# A nanobody against a Bacillales DUF3024 domain-containing protein

Target, a DUF3024 domain-containing protein: MALDDFTKKRLGKILDAYIEAKIPEEFKEEYRILYTFRGNTITLSQEIPSYQPGQRVELPICQFRLEEGKWKIYWQDSRNRWHFVENIEPIEDFKKQLMMIEKPEHGYMWL

Starting nanobody, numbered sequentially: EVQLVESGGGVVQPGGSLRLSCAASGFTSDNYADYWYRQAAGIERELIAAINVGGKILYVDSVKGRFTISRDNSENTMYLQMNSLRAEDTGLYYCARLAYNFDPDTPRPFEYSWGQGTLVTVSS

Folding the sequences together gives this model.
């Protein structure tokens, strides 16, 4: 079931605050964290330098999928397949789920 | 001070092999991703392979099956094994690291660093 515009705006504010807290202004031209909404899914991605200062490579970090009222976290393997992160319990609170990706045991998501 | 130092570049014939190394020092975070980029003459630098602490690996299509990225964590060194080399593989090869610091007491939550490059020449 797709997220409505009001919900996307609310979640966007949470994501914007998270990104602002993590990316010091002095690094904005070298590294970005971005997100996109599609249906019931939020894809969190990083952008790193590639060709020239104005061109970047986008690499997925994880997906948050809203399923039965709860946010499930998925990560992408080396063959571009998405896997549910079984040791992170799905919960309703998006902000709490967002904080789970920073735990050291989940560093494998960050490529 | 953080450093990335590439080595292992050289001149080889088509079909040959080379192994590049990227030694990392001065980094304090245990969470990072390492990258290989290459730059051919007259062409922009391009990502060719990546590996992170969890062993997630990415290759671009042009090197899949010929190049293998790996890490030796005890030596804090990343490698690129290049087999079946072609003339179009000629270029300057760079390593890079994006180190993440998830500790809230650290003033630098991430650090993106580049090496100086090592030259690979595949001459026909």
């Amino acid at each position: 079931m797709a997220l409505d515009d009001f919900t996307k705006k609310r979640l966007g504010k949470i994501l914007d605050a998270y990104i602002e807290a993590k990316i010091p202004e002095e690094f904005k031209e070298e590294y970005r964290i971005l997100y996109t909404f599609r249906g019931n899914t939020i894809t969190l991605s990083q952008e790193i330098p590639s060709y020239q200062p104005g061109q970047r490579v986008e690499l997925p970090i994880c997906q948050f999928r809203l399923e039965e009222g709860k946010w499930k976290i998925y990560w992408q393997d080396s063959r571009n397949r998405w896997h549910f992160v079984e040791n992170i319990e799905p919960i309703e609170d998006f902000k709490k789920q967002l904080m789970m990706i920073e735990k050291p045991e989940h560093g494998y998501m960050w490529l | 001070e953080v450093q990335l130092v590439e080595s292992g570049g050289g001149v080889v014939q088509p079909g040959g092999s080379l192994r590049l190394s990227c030694a990392a020092s001065g980094f304090t975070s245990d969470n990072y991703a390492d990258y290989w980029y290459r730059q051919a003459a007259g062409i922009e630098r391009e990502l060719i392979a990546a590996i992170n602490v969890g062993g997630k690996i990415l290759y671009v299509d042009s090197v899949k099956g010929r190049f293998t990225i790996s890490r030796d964590n005890s030596e804090n060194t990343m490698y690129l094994q290049m087999n079946s080399l072609r003339a179009e593989d000629t270029g300057l090869y760079y390593c890079a690291r994006l180190a993440y610091n998830f500790d809230p007491d650290t003033p630098r939550p991430f650090e993106y660093s580049w090496g100086q490059g090592t030259l690979v020449t595949v001459s026909s």

All structures and binding outcomes described here were predicted by computation, not measured.

## 1. Candidate N52V

Once N52V was made, the predicted interaction with the target was undermined. Binder Asn52, in CDR2, had hydrogen-bonded to the backbone of target Tyr108 and Trp110 while resting against Tyr108 and Leu111. Valine's side chain cannot form such bonds, which may explain why no reliable binding mode emerged. The starting design remained the running best.

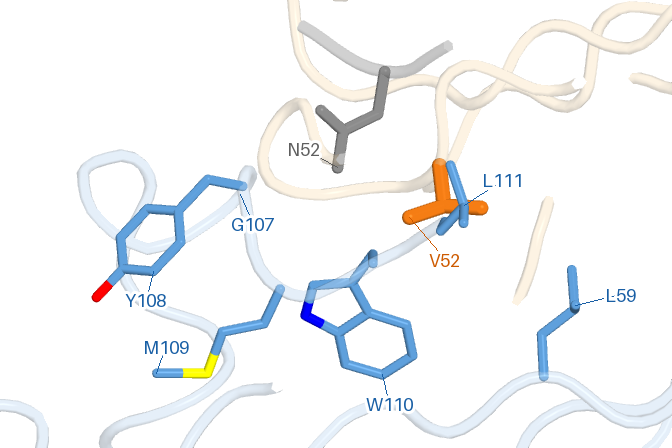
N52V laid onto the earlier pose, with the old side chain gray, the new one orange and target residues, including Tyr108 and Trp110, blue. Only one of the repeated predictions is pictured each time, with dashes for its possible hydrogen bonds; the discussion ignores those that don't recur across predictions.

## 2. Candidate N52L

Following N52L, the nanobody was predicted to bind more weakly. Leucine resembles asparagine in shape, but offers only hydrocarbon to the backbone of target Tyr108 and Trp110. The complex could not be modelled with confidence, suggesting that shape alone was insufficient.

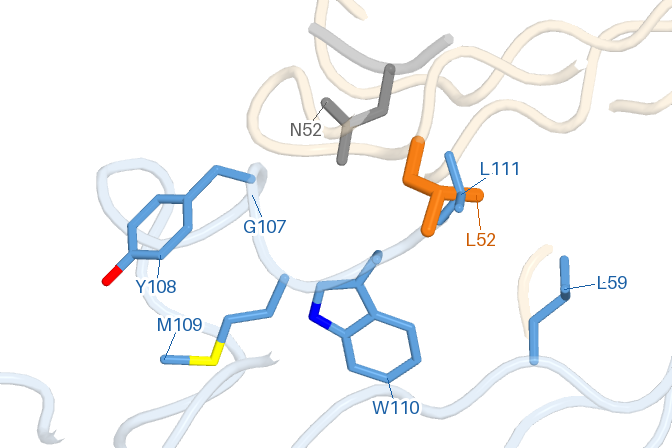
N52L superimposed on the earlier pose near target Tyr108, Trp110 and Leu111.

## 3. Candidate A50H

With A50H in the candidate, the running best was expected to remain the better binder. The methyl group of binder Ala50, in CDR2, had lain against target Leu111. A larger, more polar imidazole ring probably crowded that contact, although the candidate's placement was too uncertain to show this.

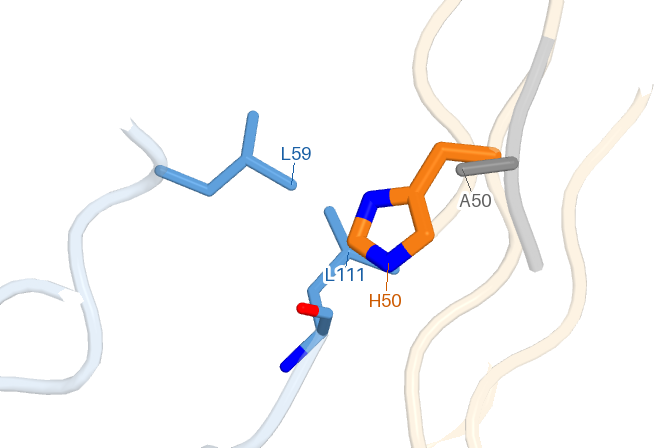
A50H laid onto the earlier pose beside target Leu59 and Leu111.

## 4. Candidate N52K

The model's output for N52K was impaired binding, and it gave no dependable complex. Lysine can donate hydrogen bonds, but its charged group sits at the end of a long, flexible chain. The backbone of target Tyr108 and Trp110 appeared better served by asparagine's short, neutral amide.

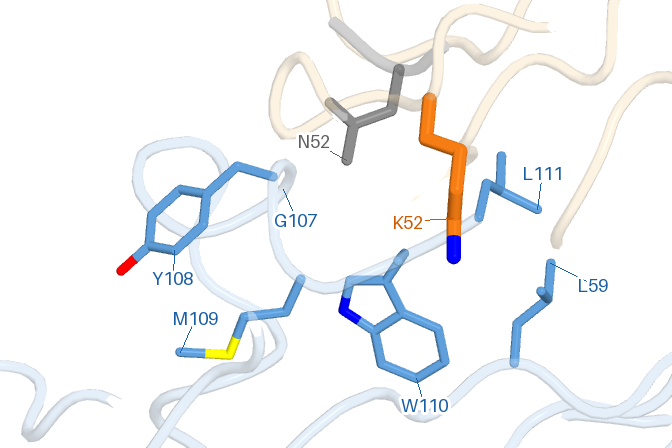
N52K with target Leu59 and Gly107 through Leu111.

## 5. Candidate Y35V

Predicted binding after Y35V was worse than that of the running best. Binder Tyr35, in CDR1, had packed against target Ile48 and Leu111 and hydrogen-bonded to the Leu111 backbone. Valine lacks both the ring's reach and its hydroxyl, and either loss could explain why the candidate found no settled position.

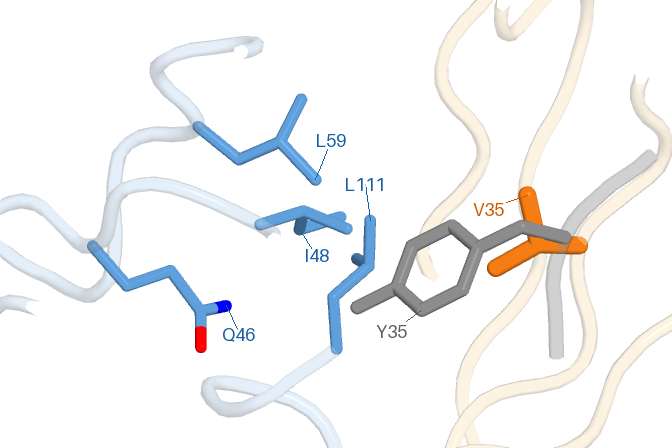
Y35V with target Gln46, Ile48, Leu59 and Leu111.

## 6. Candidate F102P

Weaker binding was computed for F102P. Binder Phe102, in CDR3, had leaned on target Glu102 and Trp110. Proline removes the aromatic surface and restricts the backbone, so lost packing or an altered loop may have been responsible. The bound geometry remained uncertain.

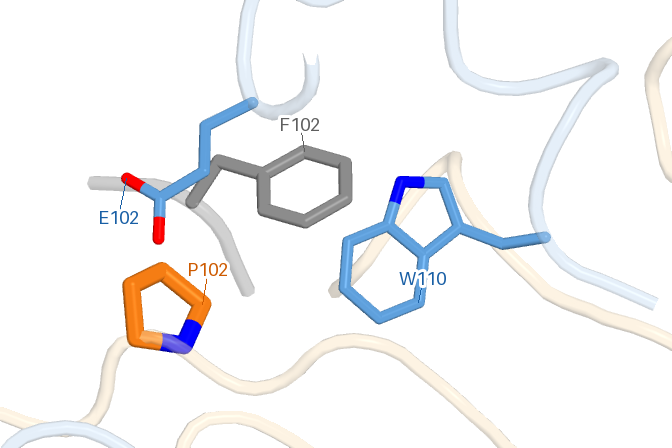
F102P overlaid on the earlier pose near target Glu102 and Trp110.

## 7. Candidate K56Q

Once K56Q was introduced, the modelled interaction was weakened. Binder Lys56, in CDR2, had hydrogen-bonded to the backbone of target Gln76 and touched Gln76, Asp77 and Leu111. Glutamine, shorter and neutral, gave no convincing complex, perhaps because it sacrificed reach and an attraction to the acidic Asp77.

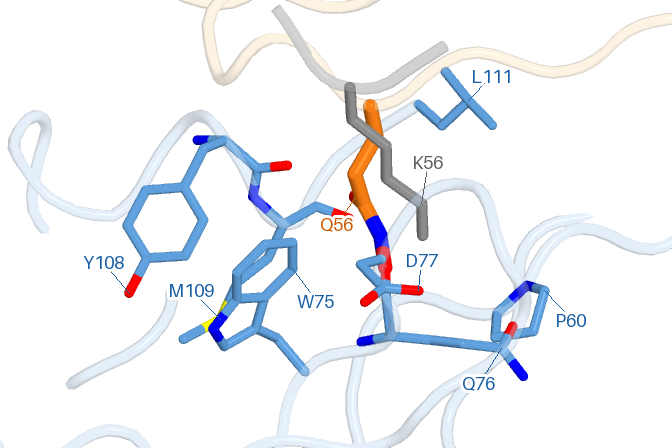
K56Q with target residues including Gln76, Asp77 and Leu111.

## 8. Candidate N52F

Following N52F, the nanobody was expected to hold the target less tightly, and its orientation was unresolved. A phenyl ring might in principle pack with target Tyr108 or Trp110, but asparagine's hydrogen bonds had been to their backbone. Aromatic bulk was apparently no substitute.

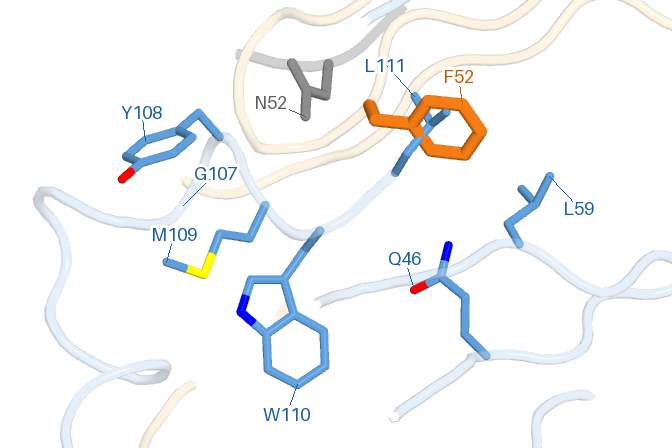
N52F laid onto the earlier pose near target Tyr108, Trp110 and Leu111.

## 9. Candidate N52M

Set against N52M, the running best was still predicted to be the stronger binder. Methionine can adapt to irregular surfaces, yet it too yielded no trustworthy arrangement on the target. Since branched, charged, aromatic and flexible replacements all fared worse, the likeliest common cause was loss of the amide's fit to the target backbone.

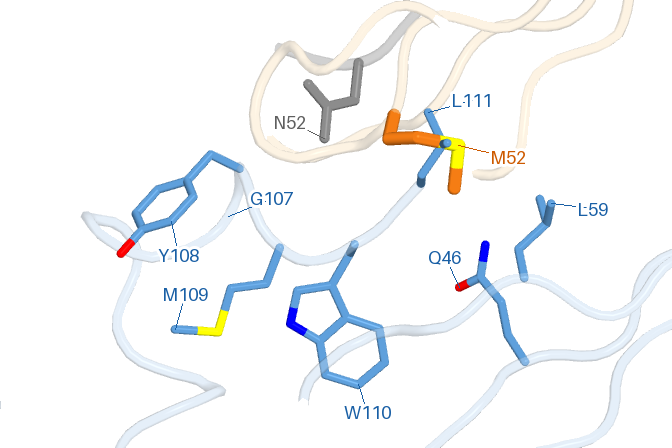
N52M superimposed on the earlier pose beside target Gly107 through Leu111.

## 10. Candidate L58M

For L58M, the model indicated improved binding. Binder Leu58, in CDR2, had touched target Leu111, whereas methionine lay against target Leu59. Its longer, unbranched chain may have suited this hydrophobic surface better.

Elsewhere, binder Tyr37, Leu47 and Phe102 gained packing with target Tyr51, Ile48 and Pro104, respectively, while binder Glu44, Asn52 and Lys56 lost packing with target Gln52, Tyr108 and Gln76. The benefit may therefore have included a broader resettling. L58M was carried forward in the running best.

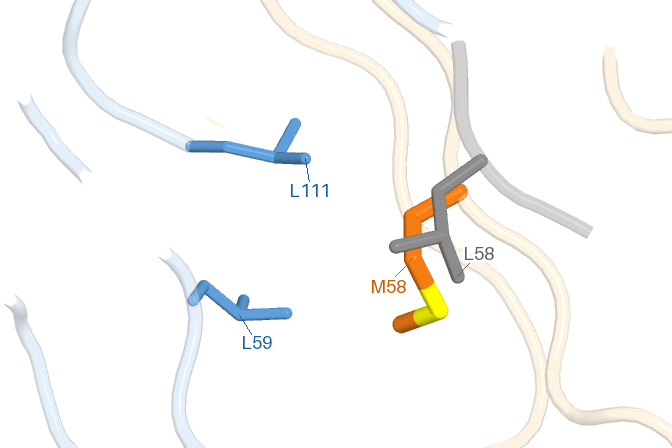
L58M with target Leu59 and Leu111.

## 11. Candidate I51F

Modelled binding after I51F was far worse than that of the running best. Binder Ile51, in CDR2, had only grazed target Leu111, so lost contact hardly explained the lack of a credible complex. The larger ring may instead have disturbed the nanobody's own packing, displacing its neighbours Ala50 and Asn52.

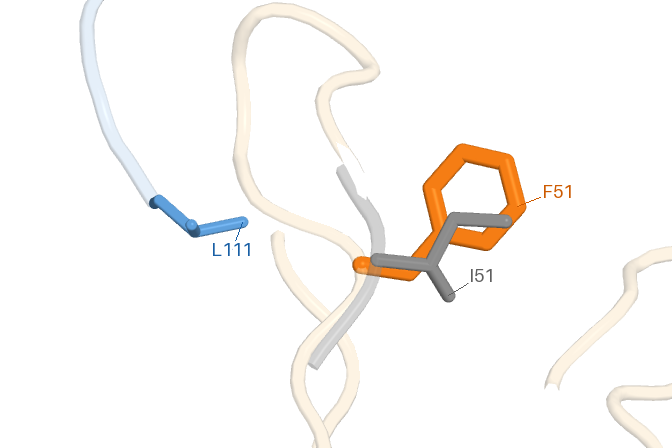
I51F overlaid on the earlier pose near target Leu111.

## 12. Candidate I57L

Much weaker binding was computed for I57L, with no well-defined binding mode. Binder Ile57, in CDR2, had hydrogen-bonded to target Ser78 through its backbone, which leucine also possesses. The effect was thus probably indirect: isoleucine's beta-branching favors an extended backbone and may have held this segment in place.

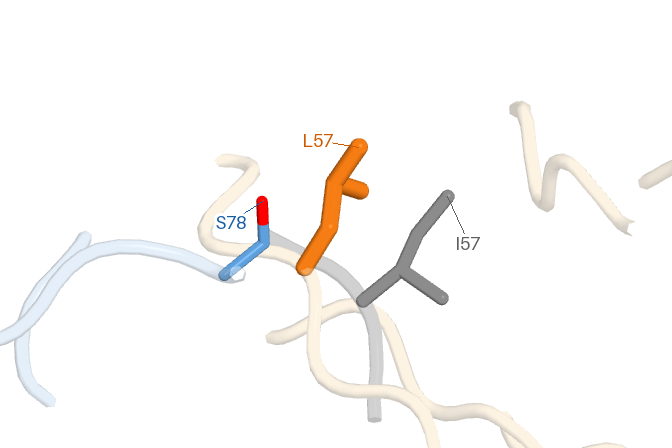
I57L with target Ser78.

## 13. Candidate Y112M

Once Y112M was made, the predicted interaction was greatly strengthened. Both tyrosine and methionine at this CDR3 position rested on target Pro49. Binder Glu44 regained packing with target Gln52, while binder Tyr100 lost its hydrogen bond to target Gln46.

These modest changes did not explain so large a gain, although a slimmer, more flexible side chain may have eased the fit of CDR3. The running best now carried L58M/Y112M.

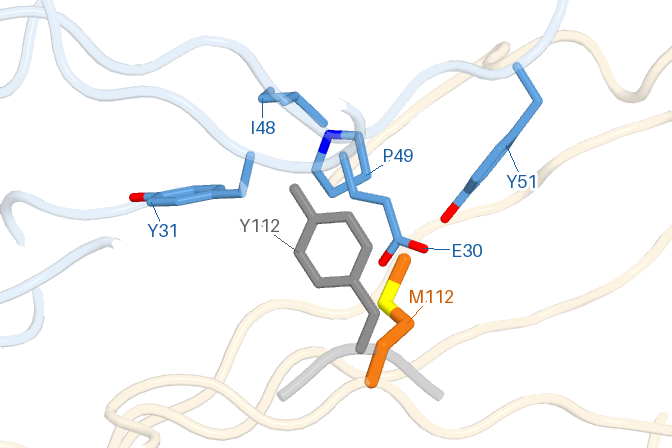
Y112M with target residues including Tyr31, Pro49 and Tyr51.

## 14. Candidate F110M

Following F110M, the nanobody was predicted to bind more strongly. Binder Phe110, in CDR3, had contacted target Ile23, Tyr31 and Trp110. Methionine kept the aromatic partners, exchanged Ile23 for Lys22 and formed a backbone-to-backbone hydrogen bond with Lys22. Replacing the rigid ring plausibly let the main chains approach.

Binder Leu98 and Met112 also gained packing with target Phe27, and binder Lys56 bonded to the backbone of target Met109. In exchange, binder Asn31 and Asn52 lost hydrogen bonds to the backbone of target Pro104 and Tyr108, respectively, and binder Tyr37 lost packing with target Pro49. F110M joined the running best.

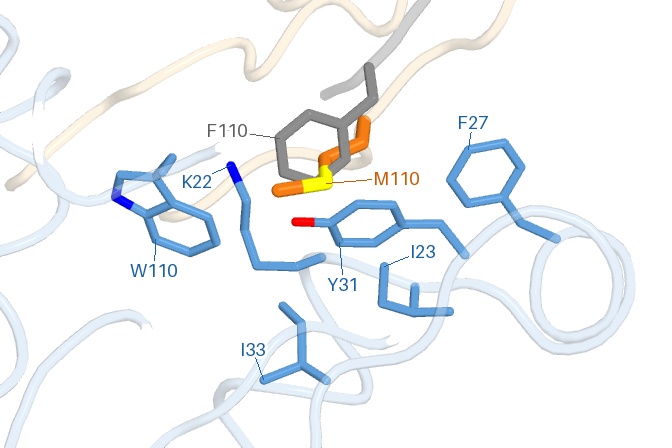
F110M with target residues including Lys22, Ile23, Tyr31 and Trp110.

## 15. Candidate F102G

Compared with F102G, the running best was predicted to be by far the better binder. The ring of binder Phe102 by now lay against target Glu102, Pro104, Gly107 and Trp110. Like proline, glycine left the complex poorly defined. Because one stiffens a loop and the other loosens it, the missing ring was the simplest shared explanation.

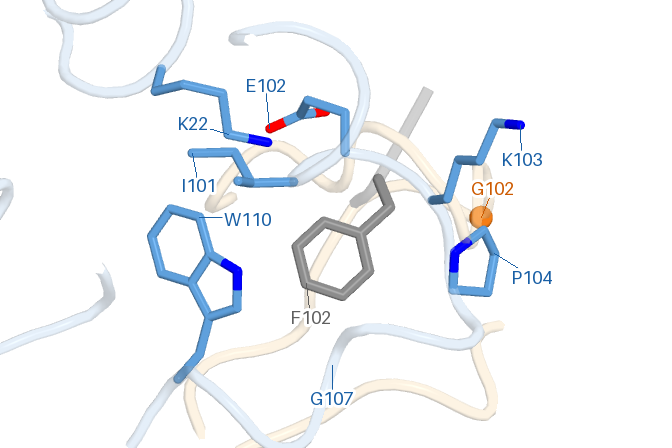
F102G laid onto the earlier pose near target Glu102, Pro104, Gly107 and Trp110.

## 16. Candidate P107D

The model returned severely impaired binding for P107D and could not place the nanobody reliably. Binder Pro107, in CDR3, had nestled against target Tyr18, Met99 and Glu102. Aspartate would remove nonpolar surface, relax the loop and bring a negative charge near Glu102, any of which could have contributed.

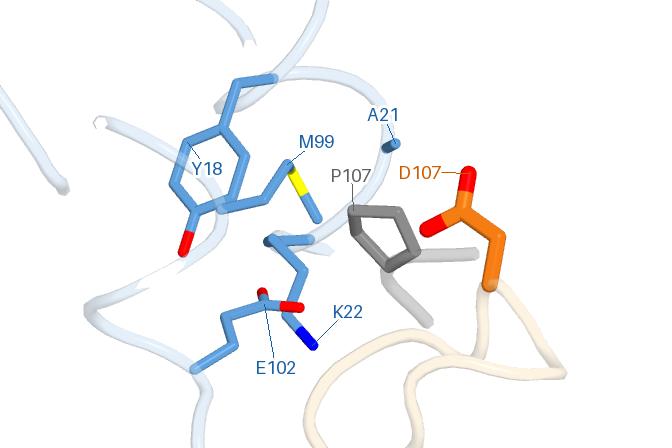
P107D with target residues including Tyr18, Met99 and Glu102.

## 17. Candidate E111I

Predicted binding after E111I was far below that of the running best. Neither residue at this CDR3 position made persistent contact with the target, yet the nanobody shifted. Binder Tyr35, Glu44 and Leu47 lost packing with target Ile48, Tyr51 and Val57, respectively. Exchanging a charged side chain for a branched hydrophobic one may have reshaped CDR3, but the contacts did not establish the cause.

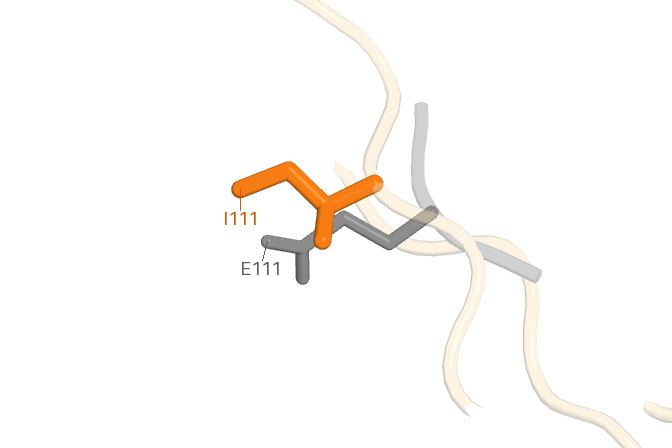
E111I, with no target residue near enough to be drawn.

## The final design and what the target favored

The overall best design carried L58M/F110M/Y112M. It was predicted to bind far better than the starting nanobody, and its interface was modelled with confidence.

Final sequence: EVQLVESGGGVVQPGGSLRLSCAASGFTSDNYADYWYRQAAGIERELIAAINVGGKIMYVDSVKGRFTISRDNSENTMYLQMNSLRAEDTGLYYCARLAYNFDPDTPRPMEMSWGQGTLVTVSS

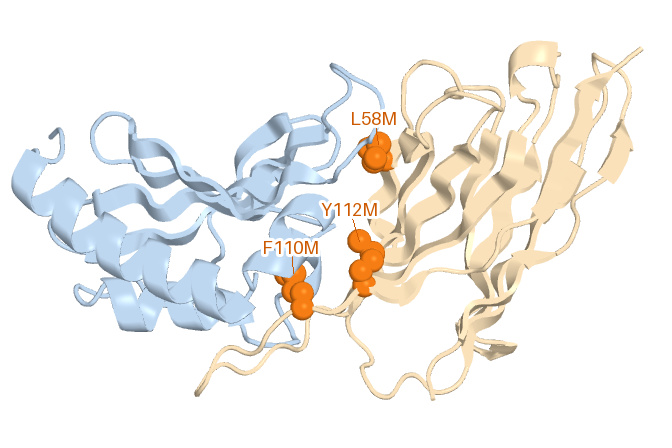
The final complex, with the target pale blue, the binder pale orange and the L58M/F110M/Y112M side chains as orange spheres.

The predictions favored a binder that surrounded the end of the target chain, Trp110 and Leu111, with both packing and hydrogen bonds to its backbone. On the binder, this meant a small Ala50, the short amide of Asn52, the ring and hydroxyl of Tyr35, and the long, charged Lys56. In CDR3, the aromatic Phe102 and the rigid, nonpolar Pro107 covered the surface around target Glu102. Framework Tyr37 and Leu47 extended the interface over target Ile48, Tyr51 and Val57, although neither was varied.

Flexible, hydrophobic methionine was favored at binder positions 58, 110 and 112. In the final complex, Met58 met target Val57 and Leu111, Met110 met Lys22, Tyr31 and Trp110, and Met112 met Phe27. Each replaced a side chain that had contributed packing alone, whereas methionine was disfavored in place of the hydrogen-bonding Asn52.

The predictions argued against replacing side chains that bonded to the target backbone, adding bulk at binder position 50, removing the ring at 102 or placing an acid at 107. They also favored retaining binder Ile51, Ile57 and Glu111, where mutations were very costly despite little or no side-chain contact with the target.